The surface this antibody covered was mostly loop: a proline-containing stretch, a run of small residues around cysteines, and, beside them, a short acidic helix. It belonged to a 2Fe-2S iron-sulfur cluster-binding protein from Planktothrix.

The target sequence: MDLTSSDSEINSQNNTPEIPVKTATIVFAKSGKTITCTENELILDVAEREGIPIPSSCRSGNCGTCQQKLIEGQIQYNNNPDAAKDLEPGMILTCSAQAINTVVIDA

The starting antibody Fv: VH: EVQLVESGGGLVQPGGSLRLSCSASGFDLSKYFMHWVRQVPGKGLVWISFTHPGGSGTAYADSVRGRFIISRDNAKNTLYLEMNNLRGEDTAVYYCARLYLIRLDWGQGTLVTVSS VL: DIQLTQSPDSLAVSLGERATINCKSSQSLTFSYNEKNFLNWYQQRPGQPPRLLIHWGSKRASGVPDRFSGSGFGTDFTLTITSLQAEDVAIYYCQQGLDDRPTFGQGTKLEIK

Here is the predicted structure of the unmutated complex.
């Protein structure tokens, strides 16, 4: 059984755990880095703190400068950018995308 | 359908003021960089200002900094350009533009003529 | 600021012939990790706003005829129009989309010879 550790912020005042924020893994295939993060983190933010160059401008998704290829895995968008529907197949908007479980980004 | 409609252009004397409006439809203005780009008749396109999607950041070309004020009213889905201390060199067609996937969607433009 | 210089400033081409317009950038518009070209081309017919022709250096916008094509890499980009038609009389602009402040080439006026 795979042990999944969570970086949840636990408030134990009621001995009732809050739902923890699930961990995620982002593989930046061209950079050769594998980063553990949380599912509520934006892929662009993770890339920037880890020194992985991804262009960005608006950070709302709709300007498109943050586009990257998603090689594998699933993402969700935190703000439902209008531009997501007009991307070429396999592209994601990293400035608005959150990783689900494990994703592989061509960056 | 995406539309941008500029209004408020006209004839004004040097030193005067005008306020341009750009009504947006078919999209939520609050989600986008919005730009003003102008074109002197017979000349090329020159960027003059933007406002950030979050509404907190603005930028201006040096030629208009301190005289022009870009703003937006997201509730009215409308972009504005307040133009003060107008000069003859400000005579141009003014375009409202939306930044979408590194490209611009353009309005029809509104002519501002500054003459004595 | 990223500066864009087009050449030529104007050209006249016979109907059915080929027109070539160049755009040179003061810095690379190609992002090395994904090789995206942050350059667009617009057509502006007399009395009209600009119309997108090419985005990402080489992708035709919806509704743009096959006779328009874009190419290039790094700092050097080209718009090619084959089988020139009367309706192609316009001014053509390149625009960089690498940062949040778009800049434009000075324009190239295309006329029928």
């Amino acid at each position: 059984m795979d042990l999944t550790s969570s970086d949840s912020e636990i408030n134990s005042q009621n001995n009732t755990p809050e739902i923890p924020v699930k961990t995620a893994t982002i593989v930046f295939a061209k950079s050769g880095k594998t980063i553990t993060c949380t599912e509520n983190e934006l892929i662009l933010d993770v890339a920037e703190r880890e020194g992985i160059p991804i262009p960005s401008s608006c950070r709302s998704g709709n300007c498109g400068t943050c586009q990257q290829k998603l090689i594998e895995g699933q993402i969700q968008y935190n703000n439902n950018p209008d531009a997501a529907k007009d991307l070429e197949p396999g592209m994601i908007l990293t400035c608005s995308a959150q990783a689900i479980n494990t994703v592989v980004i061509d960056a | 359908e995406v539309q941008l409609v500029e209004s408020g252009g006209g004839l004004v004397q040097p030193g005067g003021s005008l306020r341009l409006s750009c009504s947006a439809s078919g999209f939520d203005l609050s989600k986008y960089f919005m730009h003003w780009v102008r074109q002197v008749p017979g000349k090329g396109l020159v960027w003059i200002s933007f406002t950030h999607p979050g509404g907190s950041g603005t930028a201006y070309a040096d030629s208009v900094r301190g005289r022009f004020i870009i703003s937006r009213d997201n509730a009215k889905n409308t972009l504005y350009l307040e133009m003060n201390n107008l000069r003859g060199e400000d005579t141009a067609v003014y375009y409202c533009a939306r930044l979408y996937l590194i490209r611009l969607d353009w309005g029809q433009g509104t002519l501002v003529t500054v003459s004595s | 600021d990223i500066q864009l210089t087009q050449s030529p400033d104007s050209l006249a081409v016979s109907l059915g012939e080929r027109a070539t317009i160049n755009c040179k950038s003061s810095q690379s518009l190609t992002f090395s990790y994904n090789e995206k070209n942050f350059l667009n081309w617009y057509q502006q017919r007399p009395g009209q706003p600009p119309r997108l022709l090419i985005h990402w250096g080489s992708k035709r916008a919806s509704g743009v005829p096959d006779r328009f094509s874009g190419s290039g890499f790094g700092t050097d980009f080209t718009l090619t129009i084959t089988s020139l038609q009367a309706e192609d009389v316009a001014i053509y602009y390149c625009q960089q989309g690498l940062d949040d402040r778009p800049t434009f080439g000075q324009g190239t006026k295309l006329e029928i010879k």

Every structure here was predicted, and every effect on binding was a computer's judgment of the modelled interface rather than a measurement. Antibody residues are marked heavy or light and numbered sequentially along each chain; unmarked residues are the target's. Each step began from the parent sequence, the best design up to that point.

## Step 1: Heavy 33 and light 97

Heavy F33T with light G97I ranked better than the start and became the parent sequence. The heavy phenylalanine had rested against target S57 and C58, whereas threonine only grazed C58. The light glycine had brushed T65, and isoleucine made no lasting contact. Heavy K31 also lost its backbone hydrogen bond to S60, so the contacts did not explain the gain.

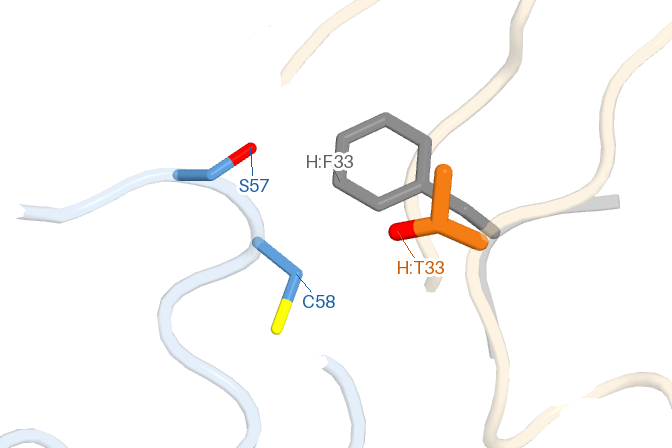
Heavy F33T beside target S57 and C58, with the old side chain gray, the new one orange and the target residues blue. Each close-up shows one of several predicted models, with close polar atoms joined by dashes; the discussion ignores those that don't recur across predictions.

## Step 2: Heavy 99

The calculation favored heavy L99I, and it was carried forward. Both side chains lay against C63, while light D100 picked up a contact with S57. Isoleucine branches nearer the backbone and may have subtly reshaped CDR-H3, the third binding loop of the heavy chain.

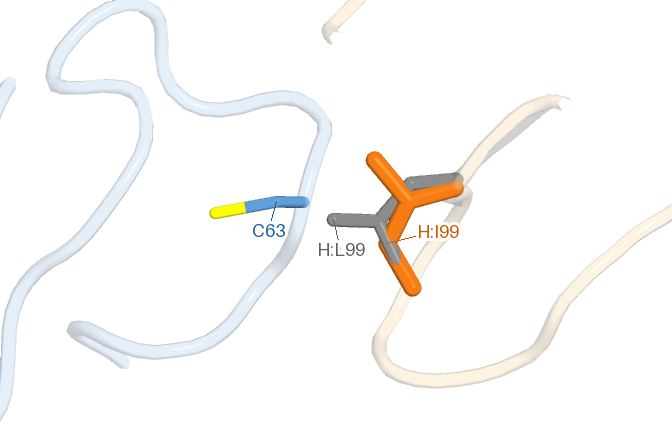
Heavy L99I next to target C63.

## Step 3: Heavy 102 and light 59

Heavy I102T with light K59H left the ranking about level, and the parent sequence stayed. Threonine preserved the backbone hydrogen bond to C63 and added contact with G64, but histidine gave up the lysine's salt bridge to E88. A gain and a loss may have cancelled, or neither mattered much.

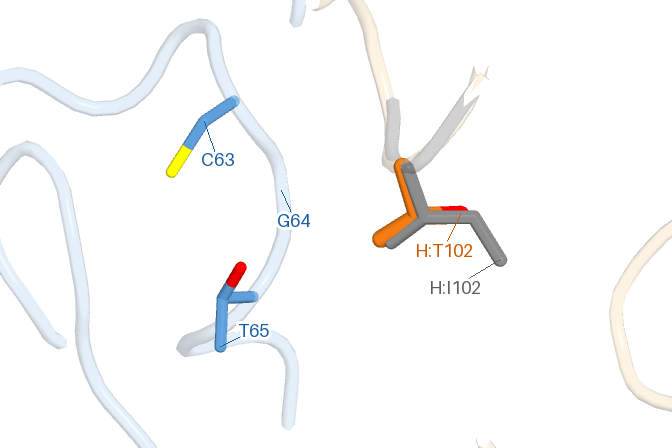
Heavy I102T with target C63, G64 and T65.

## Step 4: CDR-H3 and light 102

Heavy I99F/Y100R/I102T with light P102L ranked far higher, and all four mutations entered the parent sequence. Heavy F99 stayed against C63. At heavy 100, tyrosine's hydrogen bonds to D82 and D86 gave way to an arginine salt bridge with D86, a sensible match for an acidic helix despite the nearby positive charge of K85.

Heavy T102 kept the backbone bond to C63 and settled against G64 and T65, while light 102 had no stable contact before or after. Elsewhere, heavy L101 reached L87, light Y33 reached S31 and I52, and heavy Y32 let go of D82. This step alone could not assign the credit.

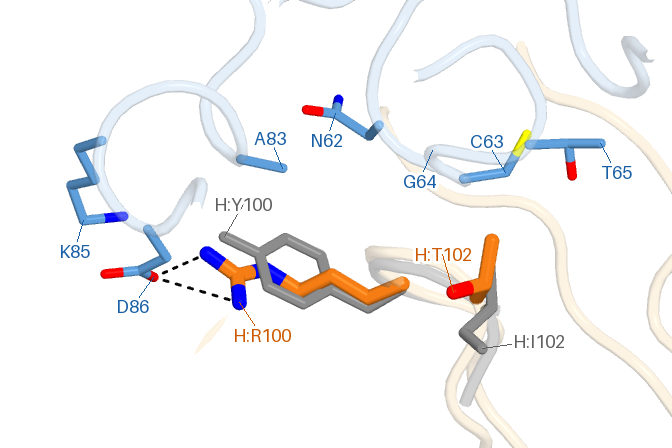
Heavy Y100R/I102T among target C63, G64, T65, K85 and D86.

## Step 5: Light 38

Light F38P was strongly disfavored and was dropped. The phenylalanine had leaned on target P55, and the new proline made no steady contact. Light Y33 also slipped from S31 and I52. Aromatic rings sit well against prolines, so losing this one probably hurt, and the new backbone constraint may have distorted CDR-L1.

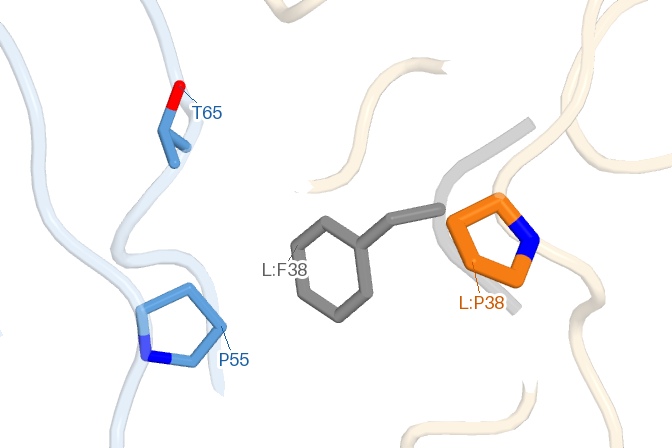
Light F38P near target P55 and T65.

## Step 6: Heavy 52 and 101, light 31 and 38

Heavy H52L/L101F with light F31Y/F38Y ranked far below the parent sequence. Heavy L52 barely reached S57, where histidine had covered S57 and C58. Heavy F101 held the backbone bonds to N62 and C63 but lost A83, and neighboring heavy R100 no longer nestled against the helix. The light tyrosines added hydrogen bonds to the backbone of P53 and T65, which evidently did not compensate.

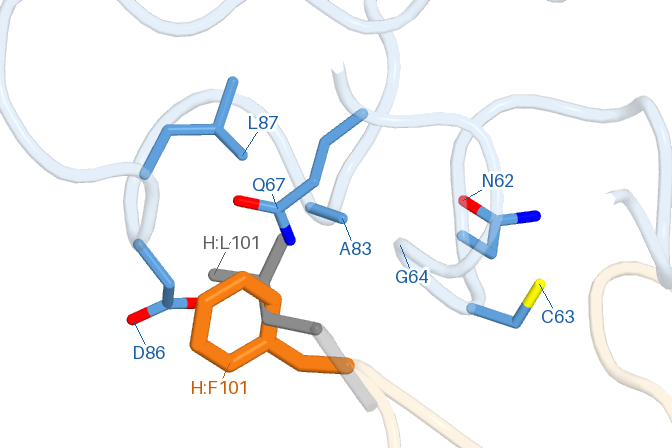
Heavy L101F with target N62, C63, A83, D86 and L87.

## Step 7: Heavy 100

The reversion heavy R100Y ranked worse, so arginine stayed. Tyrosine recovered its hydrogen bonds to D86 and the D82 backbone, and heavy Y32 returned to D82, but the salt bridge to D86 was gone. Tested alone, this mutation suggested that charge pairing suited the helix better than neutral hydrogen bonds did.

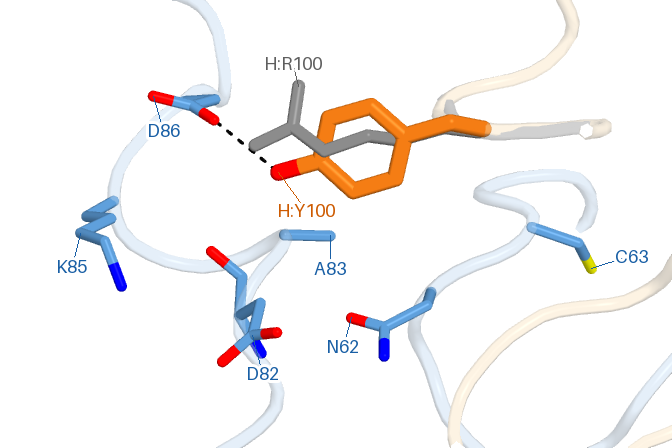
Heavy R100Y facing target D82, A83, K85 and D86.

## Step 8: Heavy 31 and 101

With heavy K31E/L101F, the design ranked far lower and was set aside. It could not be placed reliably on the target, leaving no new contacts to read. Heavy K31 had formed a salt bridge with D82, which glutamate would be expected to repel, and heavy L101 had fitted against A83, D86 and L87. Either mutation could have been responsible.

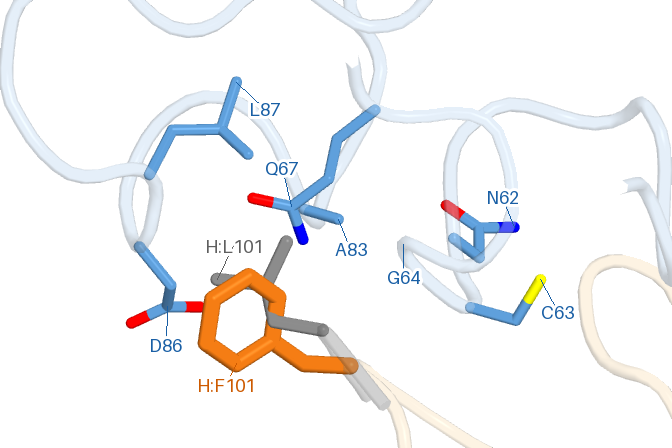
Heavy L101F shown with target N62, C63, A83 and L87.

## Step 9: Light 100

Light D100Y ranked far worse, and aspartate was retained. Both residues merely skimmed S57, so the local contacts offered no explanation. Heavy T102 lost T65 and light Y33 lost I52, hinting at an indirect shift.

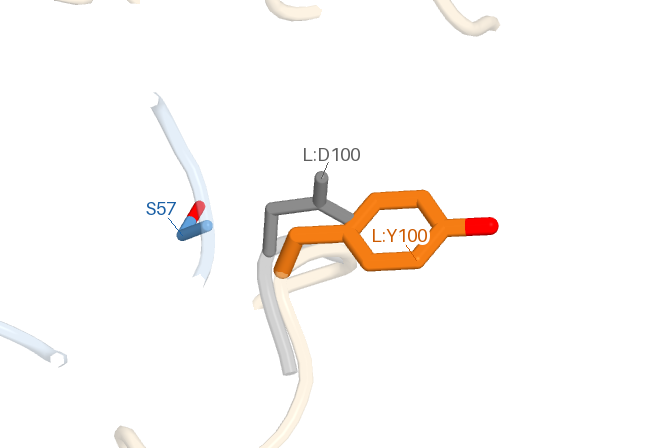
Light D100Y beside target S57.

## Step 10: Heavy 31 and 53, light 38 and 97

The calculation strongly disfavored heavy K31N/P53S with light F38V/I97L, and none was kept. No trustworthy arrangement of the complex emerged. The mutations removed the charge that had paired with D82 and the ring that had met P55. Those were plausible causes, although heavy P53 and light I97, both marginal contacts, might have supported their loops.

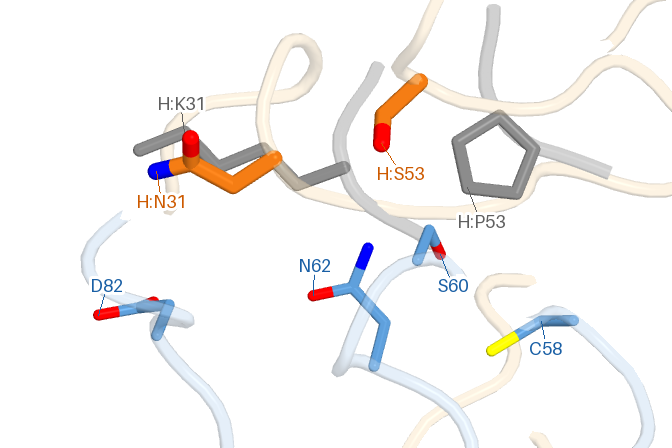
Heavy K31N/P53S with target C58, S60, N62 and D82.

## Step 11: Heavy 100 and 101

Heavy R100Y/L101F ranked far lower than the parent sequence. Tyrosine again traded the D86 salt bridge for hydrogen bonds, and phenylalanine again kept the backbone bonds while losing A83. Because the drop exceeded that of heavy R100Y alone, the ring at heavy 101 appeared to carry its own cost, perhaps being too bulky between loop and helix.

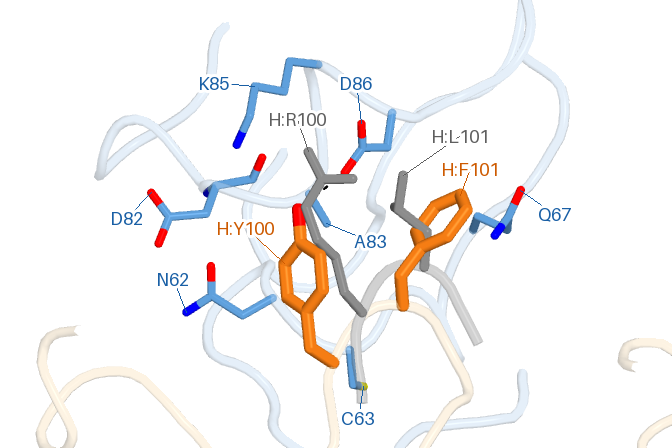
Heavy R100Y/L101F near target N62, C63, D82, A83 and D86.

## Step 12: Light 33 and 100

Light Y33Q/D100H was heavily disfavored and went no further. Light Y33 had spread across K30, S31, I52, P53 and A107. Glutamine kept only K30 and A107, with a backbone hydrogen bond to the former, while histidine made fuller contact with S57. Losing the broad aromatic face probably mattered, but replacing light D100 had already been costly by itself.

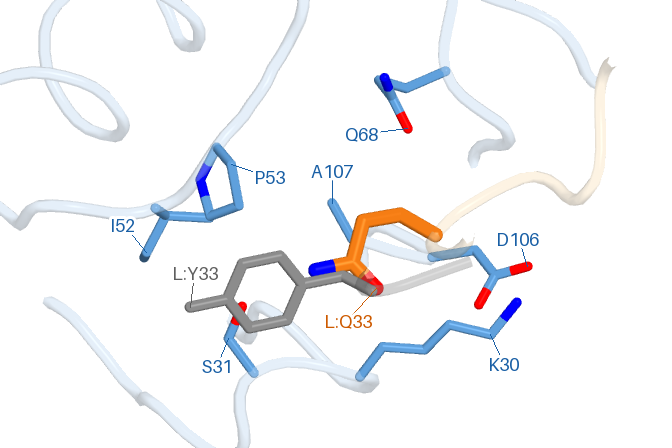
Light Y33Q among target K30, S31, I52, P53 and A107.

## Step 13: Heavy 99 and light 56

Pairing heavy F99Y with light W56H gave a far worse rank, leaving the parent sequence in place. Tyrosine still met C63, while histidine lost the tryptophan's faint touch on Q67. Heavy-chain contacts with S57, T65 and L87 also fell away. Either the added hydroxyl or the smaller light-chain ring may have unsettled the loops.

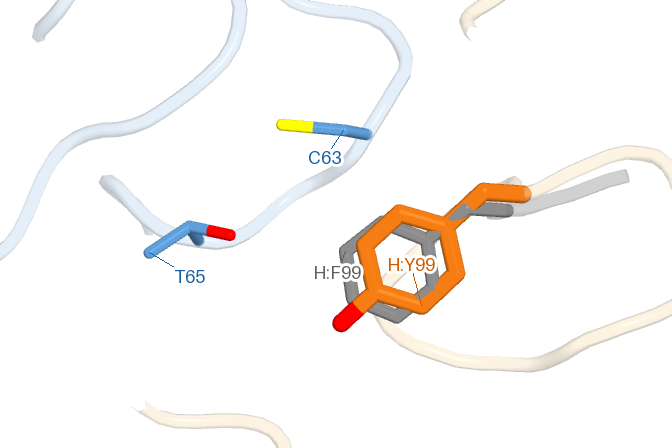
Heavy F99Y next to target C63 and T65.

## Step 14: Light 31 and 97

Light F31S/I97S ranked much lower and was discarded. Light F31 had covered P53, I54, P55, Q68 and A107, whereas serine scarcely reached P55. Light 97 just brushed T65 either way. New polar contacts formed elsewhere, but uncovering this largely hydrophobic patch seemed to outweigh them, though the two mutations were not tested separately.

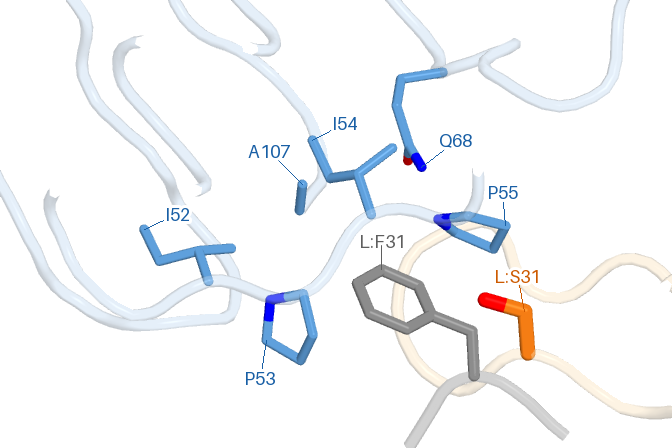
Light F31S with target P53, I54, P55, Q68 and A107.

## Step 15: Light 38

The calculation was essentially indifferent to light F38Y, so phenylalanine remained. Tyrosine preserved the contact with P55 and added a hydrogen bond to Q68. Set beside the proline result, this suggested that the ring was the useful part, and that the drop in step 6 involved the other mutations.

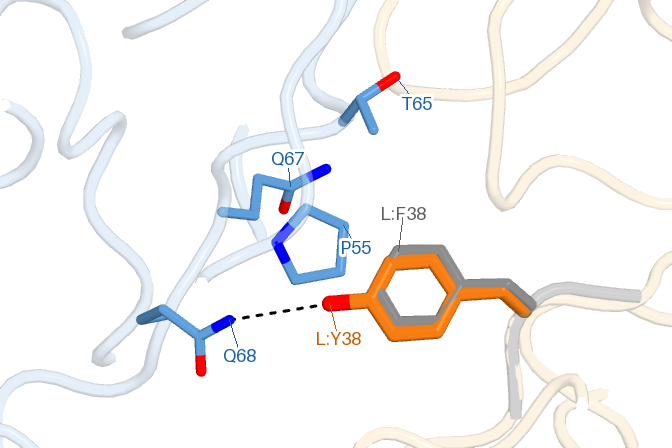
Light F38Y near target P55, T65, Q67 and Q68.

## Step 16: Heavy 102, light 34, 36 and 98

Heavy T102Y with light N34H/K36V/L98V ranked far worse and was not adopted. The modelled complex was too uncertain to interpret. Previously, heavy T102 had sat against G64 and T65, light N34 had hydrogen-bonded to Q68 and D106, light L98 had met P55, and light K36 had been peripheral. Crowding by tyrosine or lost hydrogen bonds were possible explanations.

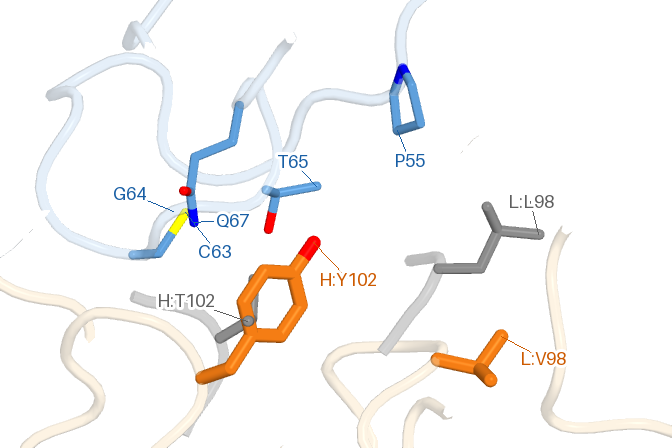
Heavy T102Y and light L98V with target P55, C63, G64 and T65.

## Step 17: Heavy 53

Heavy P53D ranked about even with the parent sequence, which was kept. Proline had lightly touched C58 and S60, and aspartate formed a hydrogen bond to S60. That bond may only have repaid the cost of drawing a charged group away from water.

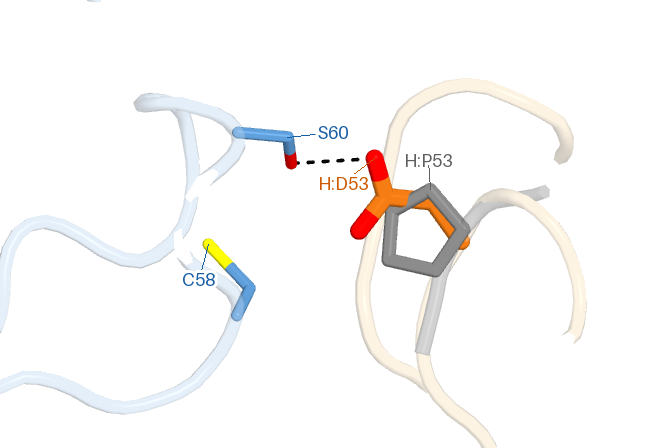
Heavy P53D beside target C58 and S60.

## What the predictions favored

The best design came from step 4. It carried heavy F33T/L99F/Y100R/I102T and light G97I/P102L, ranked far above the start, and had a confidently predicted interface.

Its sequence: VH: EVQLVESGGGLVQPGGSLRLSCSASGFDLSKYTMHWVRQVPGKGLVWISFTHPGGSGTAYADSVRGRFIISRDNAKNTLYLEMNNLRGEDTAVYYCARFRLTRLDWGQGTLVTVSS VL: DIQLTQSPDSLAVSLGERATINCKSSQSLTFSYNEKNFLNWYQQRPGQPPRLLIHWGSKRASGVPDRFSGSGFGTDFTLTITSLQAEDVAIYYCQQILDDRLTFGQGTKLEIK

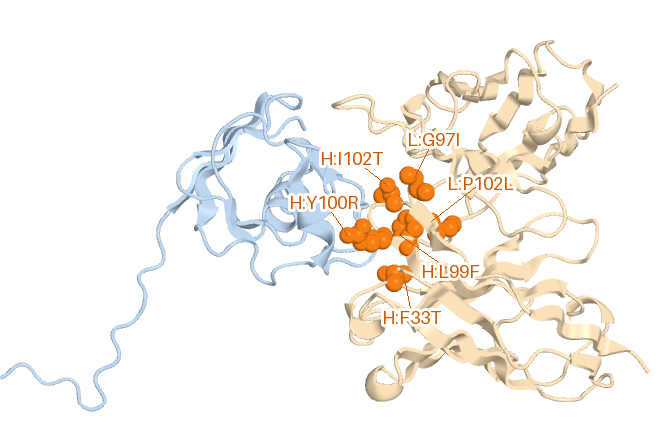
The whole final complex, with the target pale blue, the antibody pale orange and the side chains that differ from the start as orange spheres.

The predictions favored a CDR-H3 whose backbone, at heavy 101 and 102, bonded to the target's N62 and C63. The preferred side chains were arginine at heavy 100 for D86 and leucine at heavy 101, alongside phenylalanine at heavy 99 and a small threonine at heavy 102, though those last two were never tested alone. Lysines at heavy 31 and light 59 paired with acidic D82 and E88. Over the patch around P53 and P55, the predictions favored aromatic rings at light 31, 33 and 38, with phenylalanine or tyrosine serving at light 38, while light N34 supplied hydrogen bonds nearby.

They argued against phenylalanine at heavy 101, against replacing light D100 with a ring, and against designs that gave up the positive charges facing the helix or those light-chain aromatics. An added hydrogen bond was not enough, by itself, to improve predicted binding.